# Side-chain swaps in a minibinder against a Flavobacterium columnare protein

The target, a plasmid stabilization system protein from Flavobacterium columnare: MKNFKLVIKSNAQLDLKENINWYNQQKKGLGKTFYAYVKKKAKQLQNYPYSAENRYLDIRTAVIEKFPYMLHYIVDYNNKTIIILAVLHTSKNPDTHYIK

The starting 76-residue minibinder: MSALYNSLKSKFEAVKAKAEAFISAGKYSQEVIDEIYDADIELDFNLKKLSKEEADEVHDMMNTLMDLVEQLEALQ

Modelled complex:
């Protein structure tokens, strides 16, 4: 069965880099653990693209397990692509941080 | 293609070949999964340094790496 393709946009790439570096400063190897949970959630979305709540302008948010972060993404159905727009701490106000 | 892209592709191909050998043998390995994530993170960190064509190729590599992780985890 063909899954949706995953694309990580530049803001999300920056978020991931910053989060990985921060977690590694807290504990060696923790950044890789965080990244693995991010990618685990992304894979779930590739299988179930519409499983998370639509928050604003077709942007959906999905909770990352074990870490206080959410993936902000859109579904490009015509190209069968999950596009990750941001990886933000759950304490962020999602209504003020959405990126088009 | 740039020298950076060629270096990233070489690392991708090496870890892909290793993962495929374990999958073909029906062998689970957490060490190989860890190596895949190390490679995937390096690809991600370098995406902004690449041309659009190179970045599109790297996104395909990253998708392939996650498919390999899924296959390895199924052997656990």
């Amino acid at each position: 069965m063909k899954n949706f393709k995953l694309v990580i946009k530049s803001n999300a790439q920056l978020d991931l880099k910053e989060n990985i570096n921060w977690y590694n400063q807290q504990k060696k190897g923790l950044g890789k653990t965080f990244y693995a949970y991010v990618k685990k959630k992304a894979k779930q979305l590739q299988n179930y693209p519409y499983s998370a709540e639509n928050r604003y302008l077709d942007i959906r948010t999905a909770v990352i397990e074990k870490f206080p972060y959410m993936l902000h993404y859109i579904v490009d159905y015509n190209n069968k692509t999950i596009i990750i727009l941001a990886v933000l701490h759950t304490s962020k106000n999602p209504d003020t941080h959405y990126i088009k | 293609m740039s020298a950076l892209y060629n270096s990233l592709k070489s690392k991708f191909e090496a870890v892909k070949a290793k993962a495929e050998a374990f999958i073909s043998a029906g062998k689970y390995s957490q060490e190989v999964i860890d190596e895949i994530y190390d490679a995937d993170i390096e690809l991600d960190f370098n995406l902004k340094k690449l041309s659009k064509e190179e970045a599109d190729e790297v996104h395909d590599m990253m998708n392939t790496l996650m498919d390999l992780v899924e296959q390895l985890e199924a052997l656990q």

The target site comprised a strand, from Lys5 to Ile8, and helical surfaces carrying Gln13, Ile20, Tyr35 and several lysines. The binder faced it with its second and third helices. All structures and outcomes here were computed by a predictive model, and real binding may differ. Each variant was built on the incumbent, the best design so far, and compared with it.

## The second helix

The first swap was tyrosine 37 to lysine, replacing a ring that lay against the target's Lys32, Tyr35 and Ala36. The variant was predicted to bind far worse. The model could not place it reliably, perhaps because a compact positive charge had replaced broad packing beside target lysines.

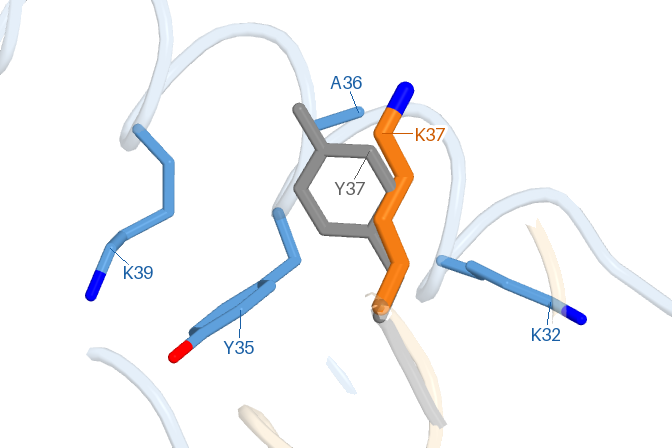
Tyrosine 37 to lysine, overlaid on the earlier pose near Lys32, Tyr35, Ala36 and Lys39, with the old side chain gray, the new one orange and target residues blue. These views use one predicted model apiece and draw its polar contacts as dashes; a bond that most other predictions lack is treated as absent in the text.

Isoleucine 41 to valine was paired with lysine 48 to asparagine. The isoleucine had touched the target's Ile20, Lys32 and Tyr35, and the lysine its Ser10. Predicted affinity was lower. Valine retained only Tyr35 and asparagine grazed Gln13, so either shorter side chain could have been responsible.

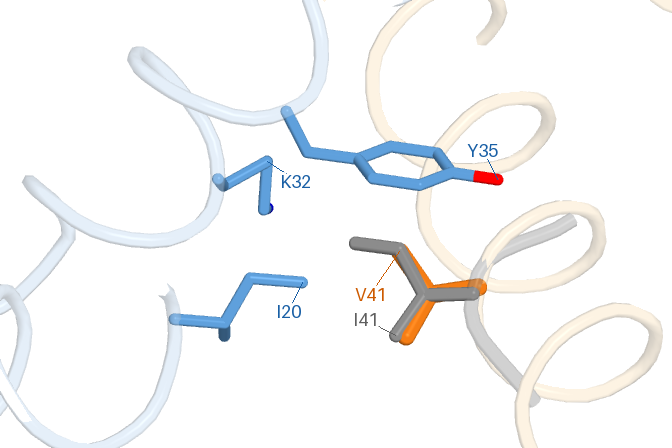
Isoleucine 41 to valine, with target Ile20, Lys32 and Tyr35.

Phenylalanine 45 to isoleucine removed a ring resting on the target's Lys17 and Ile20. The modelled interaction got weaker. Isoleucine made no lasting contact, suggesting that its branch near the backbone gave it the wrong shape to reach them.

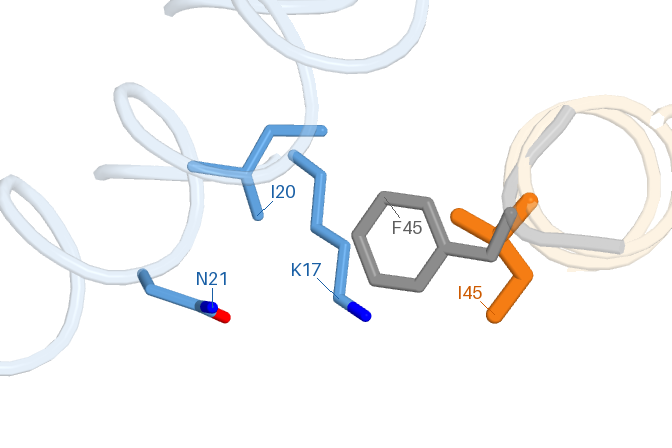
Phenylalanine 45 to isoleucine, with target Lys17, Ile20 and Asn21.

Glutamine 30 to glutamate altered a residue with no stable hold on the target. This variant was predicted to bind better and became the incumbent. Glutamate made no steady contact either, although distant attraction to the lysine-rich target may have helped.

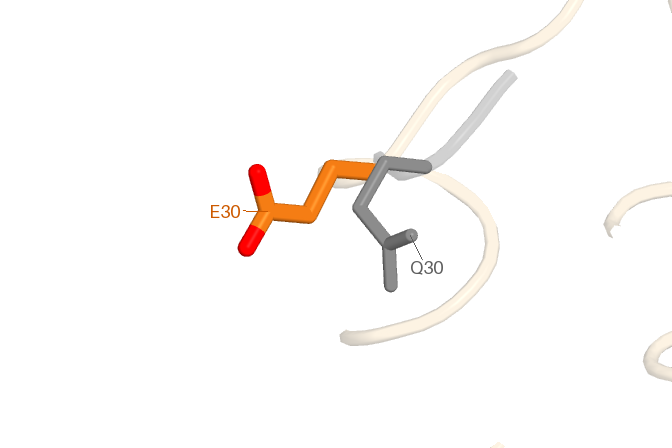
Glutamine 30 to glutamate, with no target residue near enough to draw.

Leucine 47 to serine shortened a side chain packed against the target's Gln13. Predicted affinity fell. Serine scarcely reached Gln13, and the binder's Ile41 lost target Ile20 while its His59 left the strand. The leucine's bulk probably helped seat both helices.

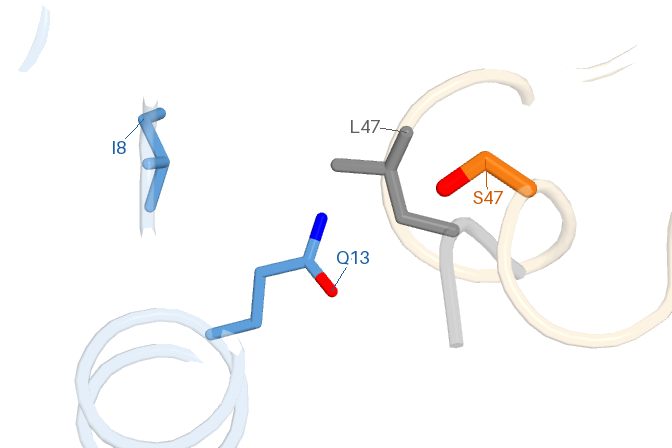
Leucine 47 to serine, with target Ile8 and Gln13.

## The flanks and middle of the interface

On the third helix, glutamate 70 to glutamine neutralized a residue that brushed the target's Lys43. The variant was predicted to bind worse. Glutamine lightly touched Lys43 and Asn47, and packing by the binder's Ile41, Leu47 and His59 diminished. The negative charge may have mattered even without close contact.

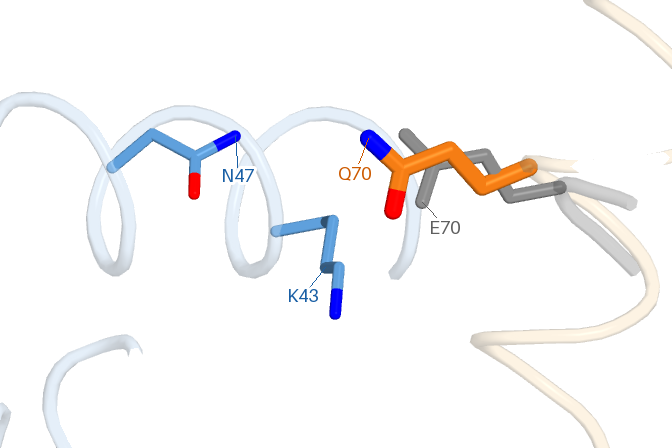
Glutamate 70 to glutamine, with target Lys43 and Asn47.

Lysine 27 to glutamate, at a loop position with no steady target contact, came together with lysine 48 to arginine, where the lysine now only grazed the target's Gln13. The modelled interaction got much stronger, and both swaps were carried forward. Arginine lay against Gln13 and Leu14, while Glu27 still had no partner. The gain could have reflected added packing, a more negative binder, or both.

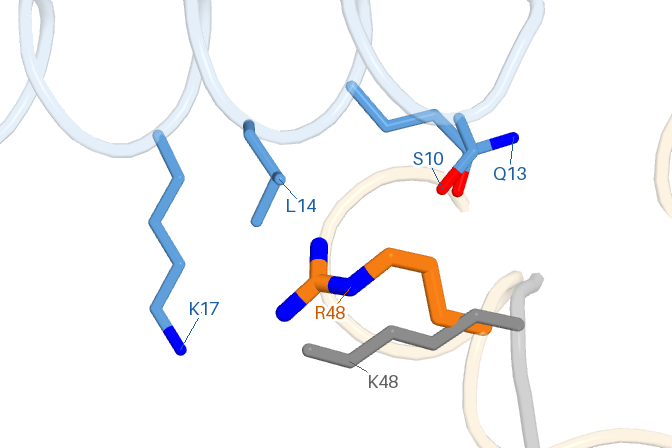
Lysine 48 to arginine, with target Ser10, Gln13, Leu14 and Lys17.

Aspartate 44 to leucine changed a residue in faint contact with the target's Ile8, Gln13, Leu16 and Tyr35. Predicted affinity rose, making this the incumbent. Leucine packed against those same residues, and the binder's Phe45 gained target Asn21, though its Arg48 lost Leu14. This largely nonpolar patch probably suited a hydrocarbon better than a carboxylate, which is costly to remove from water.

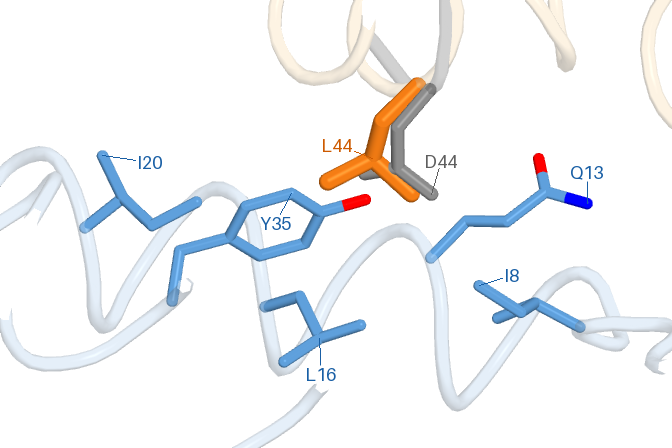
Aspartate 44 to leucine, with target Ile8, Gln13, Leu16, Ile20 and Tyr35.

Phenylalanine 45 to leucine replaced the ring now spanning the target's Lys17, Ile20 and Asn21. Predicted binding was essentially unchanged, so the incumbent stayed. Leucine kept only Lys17. It branches farther from the backbone than isoleucine, which may have preserved enough reach, although the two were tried in different backgrounds.

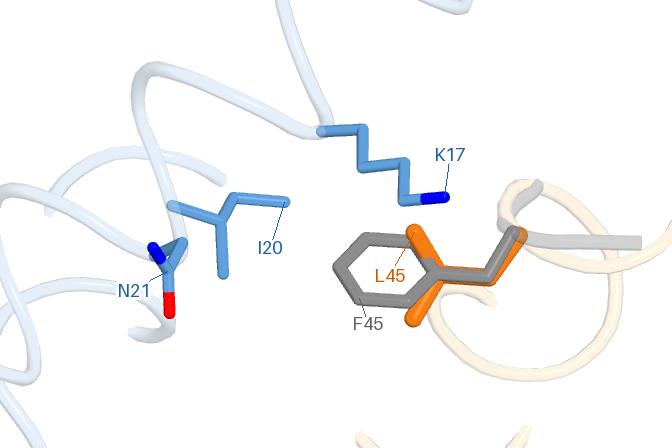
Phenylalanine 45 to leucine, with target Lys17, Ile20 and Asn21.

Leucine 47 to phenylalanine and arginine 48 to lysine together changed neighbors that both leaned on the target's Gln13. The modelled interaction held steady, and neither swap was kept. Phenylalanine maintained the packing, whereas lysine had no persistent contact. Arginine seemed dispensable, unless the ring compensated for its loss.

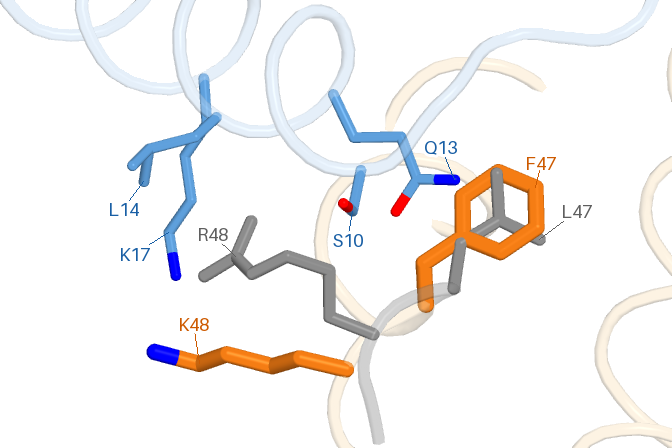
Arginine 48 to lysine and leucine 47 to phenylalanine, with target Ser10, Gln13, Leu14 and Lys17.

Aspartate 38 to glycine removed a side chain salt-bridged to the target's Lys32. Predicted affinity stayed about level. Glycine hardly touched Lys32, suggesting that this ion pair contributed little, as is common when water competes for the charges.

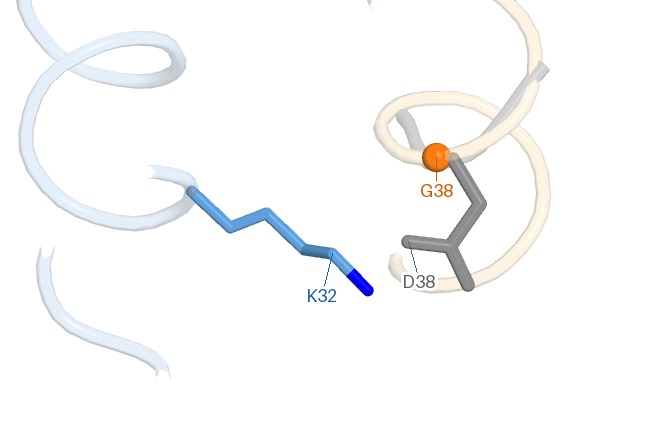
Aspartate 38 to glycine, with target Lys32.

Leucine 44 to phenylalanine enlarged the residue seated on the target's Ile8, Gln13, Leu16 and Tyr35. This variant was predicted to bind worse. The ring additionally reached Lys17 and Ile20, but the binder's Tyr37 lost its packing on target Lys32, Tyr35 and Lys39. The extra bulk may have shifted the helix, trading one set of contacts for another.

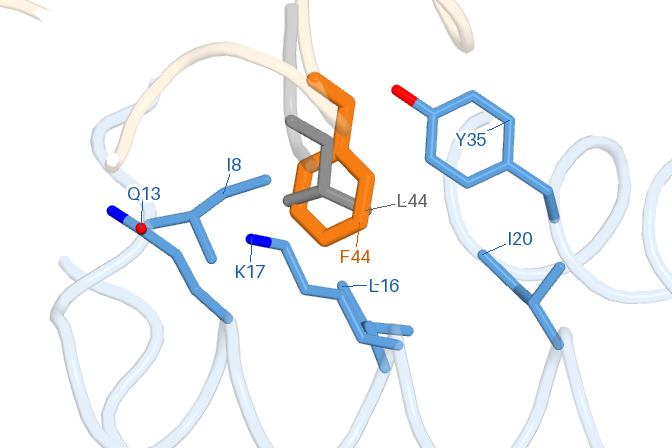
Leucine 44 to phenylalanine, with target Ile8, Gln13, Leu16, Lys17, Ile20 and Tyr35.

Arginine 48 to threonine took away the long side chain lying on the target's Gln13. The variant was predicted to bind about as well as the incumbent. Threonine only skimmed Gln13 and Lys17. Arginine's packing therefore seemed nonessential here, and the earlier paired gain may have owed more to removing lysines or adding Glu27.

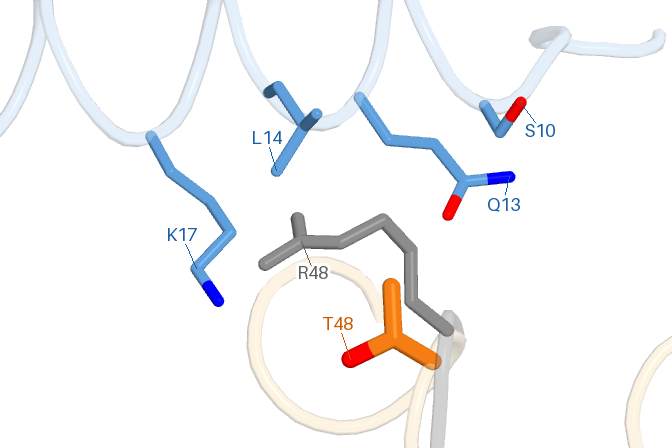
Arginine 48 to threonine, with target Ser10, Gln13, Leu14 and Lys17.

## Contacts along both helices

Aspartate 60 to glutamate lengthened an acid that just reached the target's Lys5. The modelled interaction was no stronger or weaker. Glutamate formed a salt bridge with Lys5, but the charge was the same, and closer pairing apparently added little.

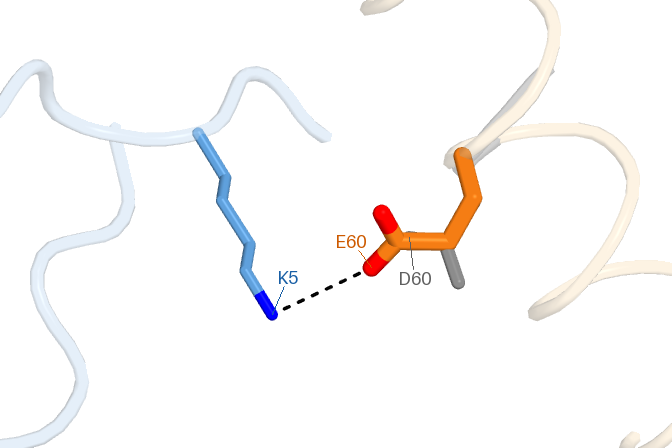
Aspartate 60 to glutamate, with target Lys5.

Aspartate 38 to tyrosine revisited the salt bridge with the target's Lys32. Predicted affinity hardly moved. The ring packed against Lys32, while the binder's Tyr37 lost target Tyr35. With glycine also tolerated, position 38 appeared undemanding.

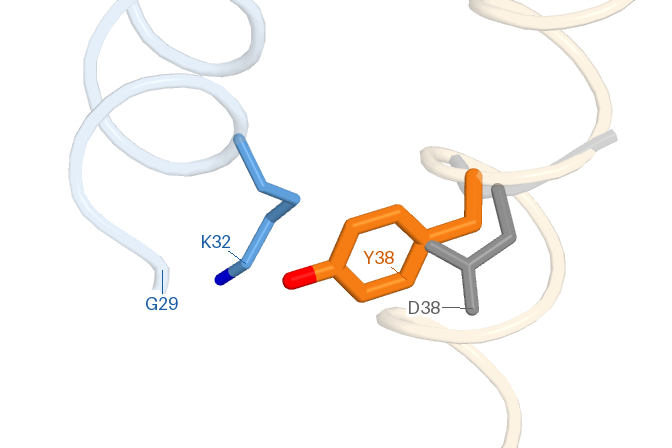
Aspartate 38 to tyrosine, with target Gly29 and Lys32.

Phenylalanine 45 to aspartate was combined with aspartate 67 to threonine. The ring had covered the target's Lys17, Ile20 and Asn21, and the acid had paired with its Lys43. The modelled interaction weakened. Asp45 merely brushed Lys17, and Thr67 grazed Lys2 and Lys43. Lost packing and the lost salt bridge were both plausible causes.

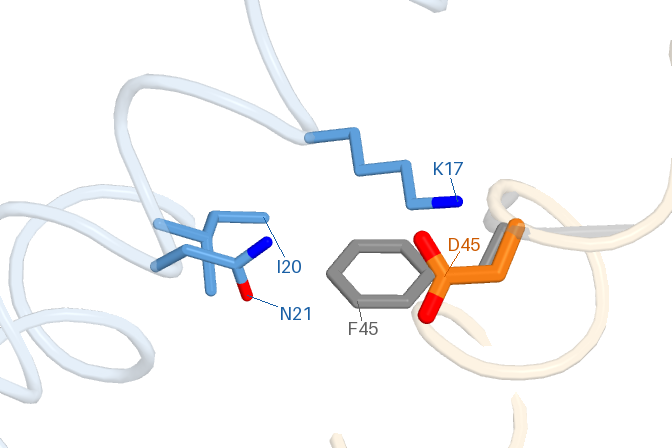
Phenylalanine 45 to aspartate, with target Lys17, Ile20 and Asn21.

Asparagine 63 to glutamate replaced a residue that packed on the target's Lys5 and Leu6 and hydrogen-bonded to Gln46 and the Leu6 backbone. Predicted binding remained comparable. Only the Gln46 bond survived, and the added negative charge may have offset the lost strand contacts.

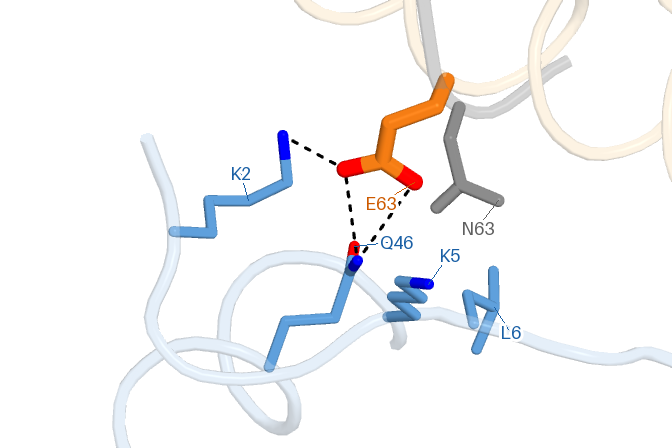
Asparagine 63 to glutamate, with target Lys2, Lys5, Leu6 and Gln46.

Tyrosine 37 to arginine exchanged the ring that by now touched the target's Lys32, Tyr35, Ala36 and Lys39. Predicted affinity was much the same. Arginine packed on Lys32 and Ala36, so positive charge alone could not explain the earlier lysine result. Its flat guanidinium group may have partly mimicked the ring, or the improved incumbent may have been more forgiving.

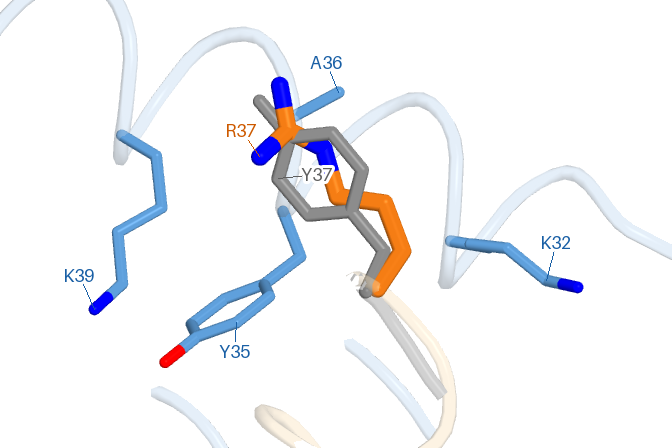
Tyrosine 37 to arginine, with target Lys32, Tyr35, Ala36 and Lys39.

Aspartate 40 to tyrosine accompanied glutamate 70 to proline. The aspartate had packed against and hydrogen-bonded to the target's Tyr35 and paired with Lys39, while the glutamate now formed a salt bridge with Lys43. The variant was predicted to bind far worse, and no dependable pose emerged. Crowding by tyrosine, helix disruption by proline or the loss of both charges could each have contributed.

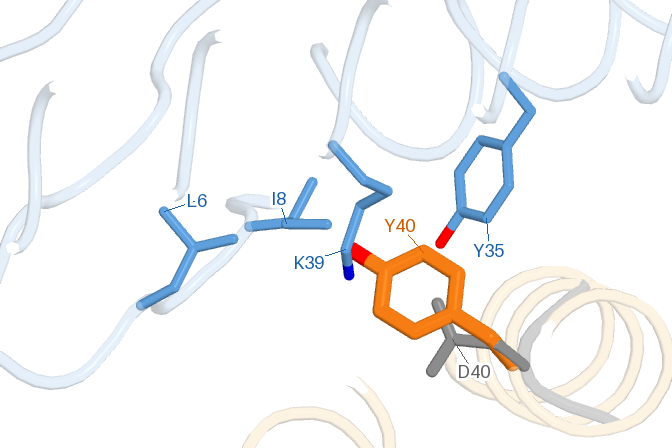
Aspartate 40 to tyrosine, overlaid on the earlier pose near target Leu6, Ile8, Tyr35 and Lys39.

## The interface as a whole

The best design carried glutamine 30 to glutamate, lysine 27 to glutamate, lysine 48 to arginine and aspartate 44 to leucine. Its interface was modelled with confidence, and it was predicted to bind far better than the start.

Its sequence was: MSALYNSLKSKFEAVKAKAEAFISAGEYSEEVIDEIYDADIELLFNLRKLSKEEADEVHDMMNTLMDLVEQLEALQ

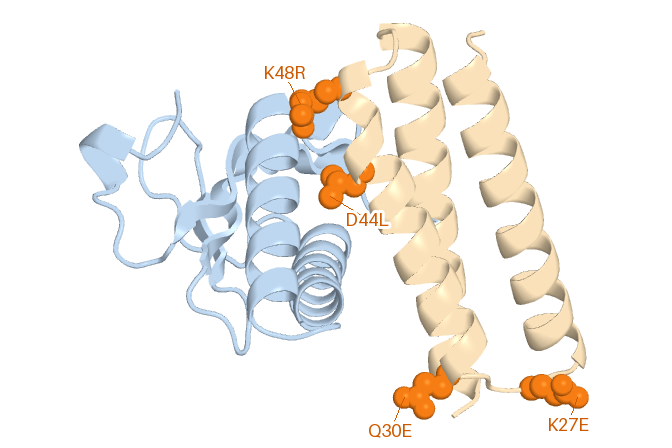
The final complex, with the target pale blue, the binder pale orange and side chains differing from the start as orange spheres.

The predictions favored a nonpolar second-helix face bordered by acids. Leucine at binder position 44 suited the target's Ile8, Leu16 and Tyr35 better than aspartate or phenylalanine. Around it, the model favored tyrosine or arginine at 37, phenylalanine or leucine at 45, and a sizeable hydrophobic residue at 47. Binder Ile41 and Asp40 also engaged target Tyr35, though neither was changed alone.

On the third helix, His59 and Asn63 bonded to the backbone of the target's strand, while Asp67 and Glu70 paired with its Lys43. Negative charge was favored at binder positions 30 and 70, and possibly 27, whereas positions 38, 48, 60 and 63 tolerated the single swaps tried in the later designs. The predictions argued against lysine at 37, isoleucine at 45, serine at 47 and glutamine at 70, and against combining tyrosine at 40 with proline at 70.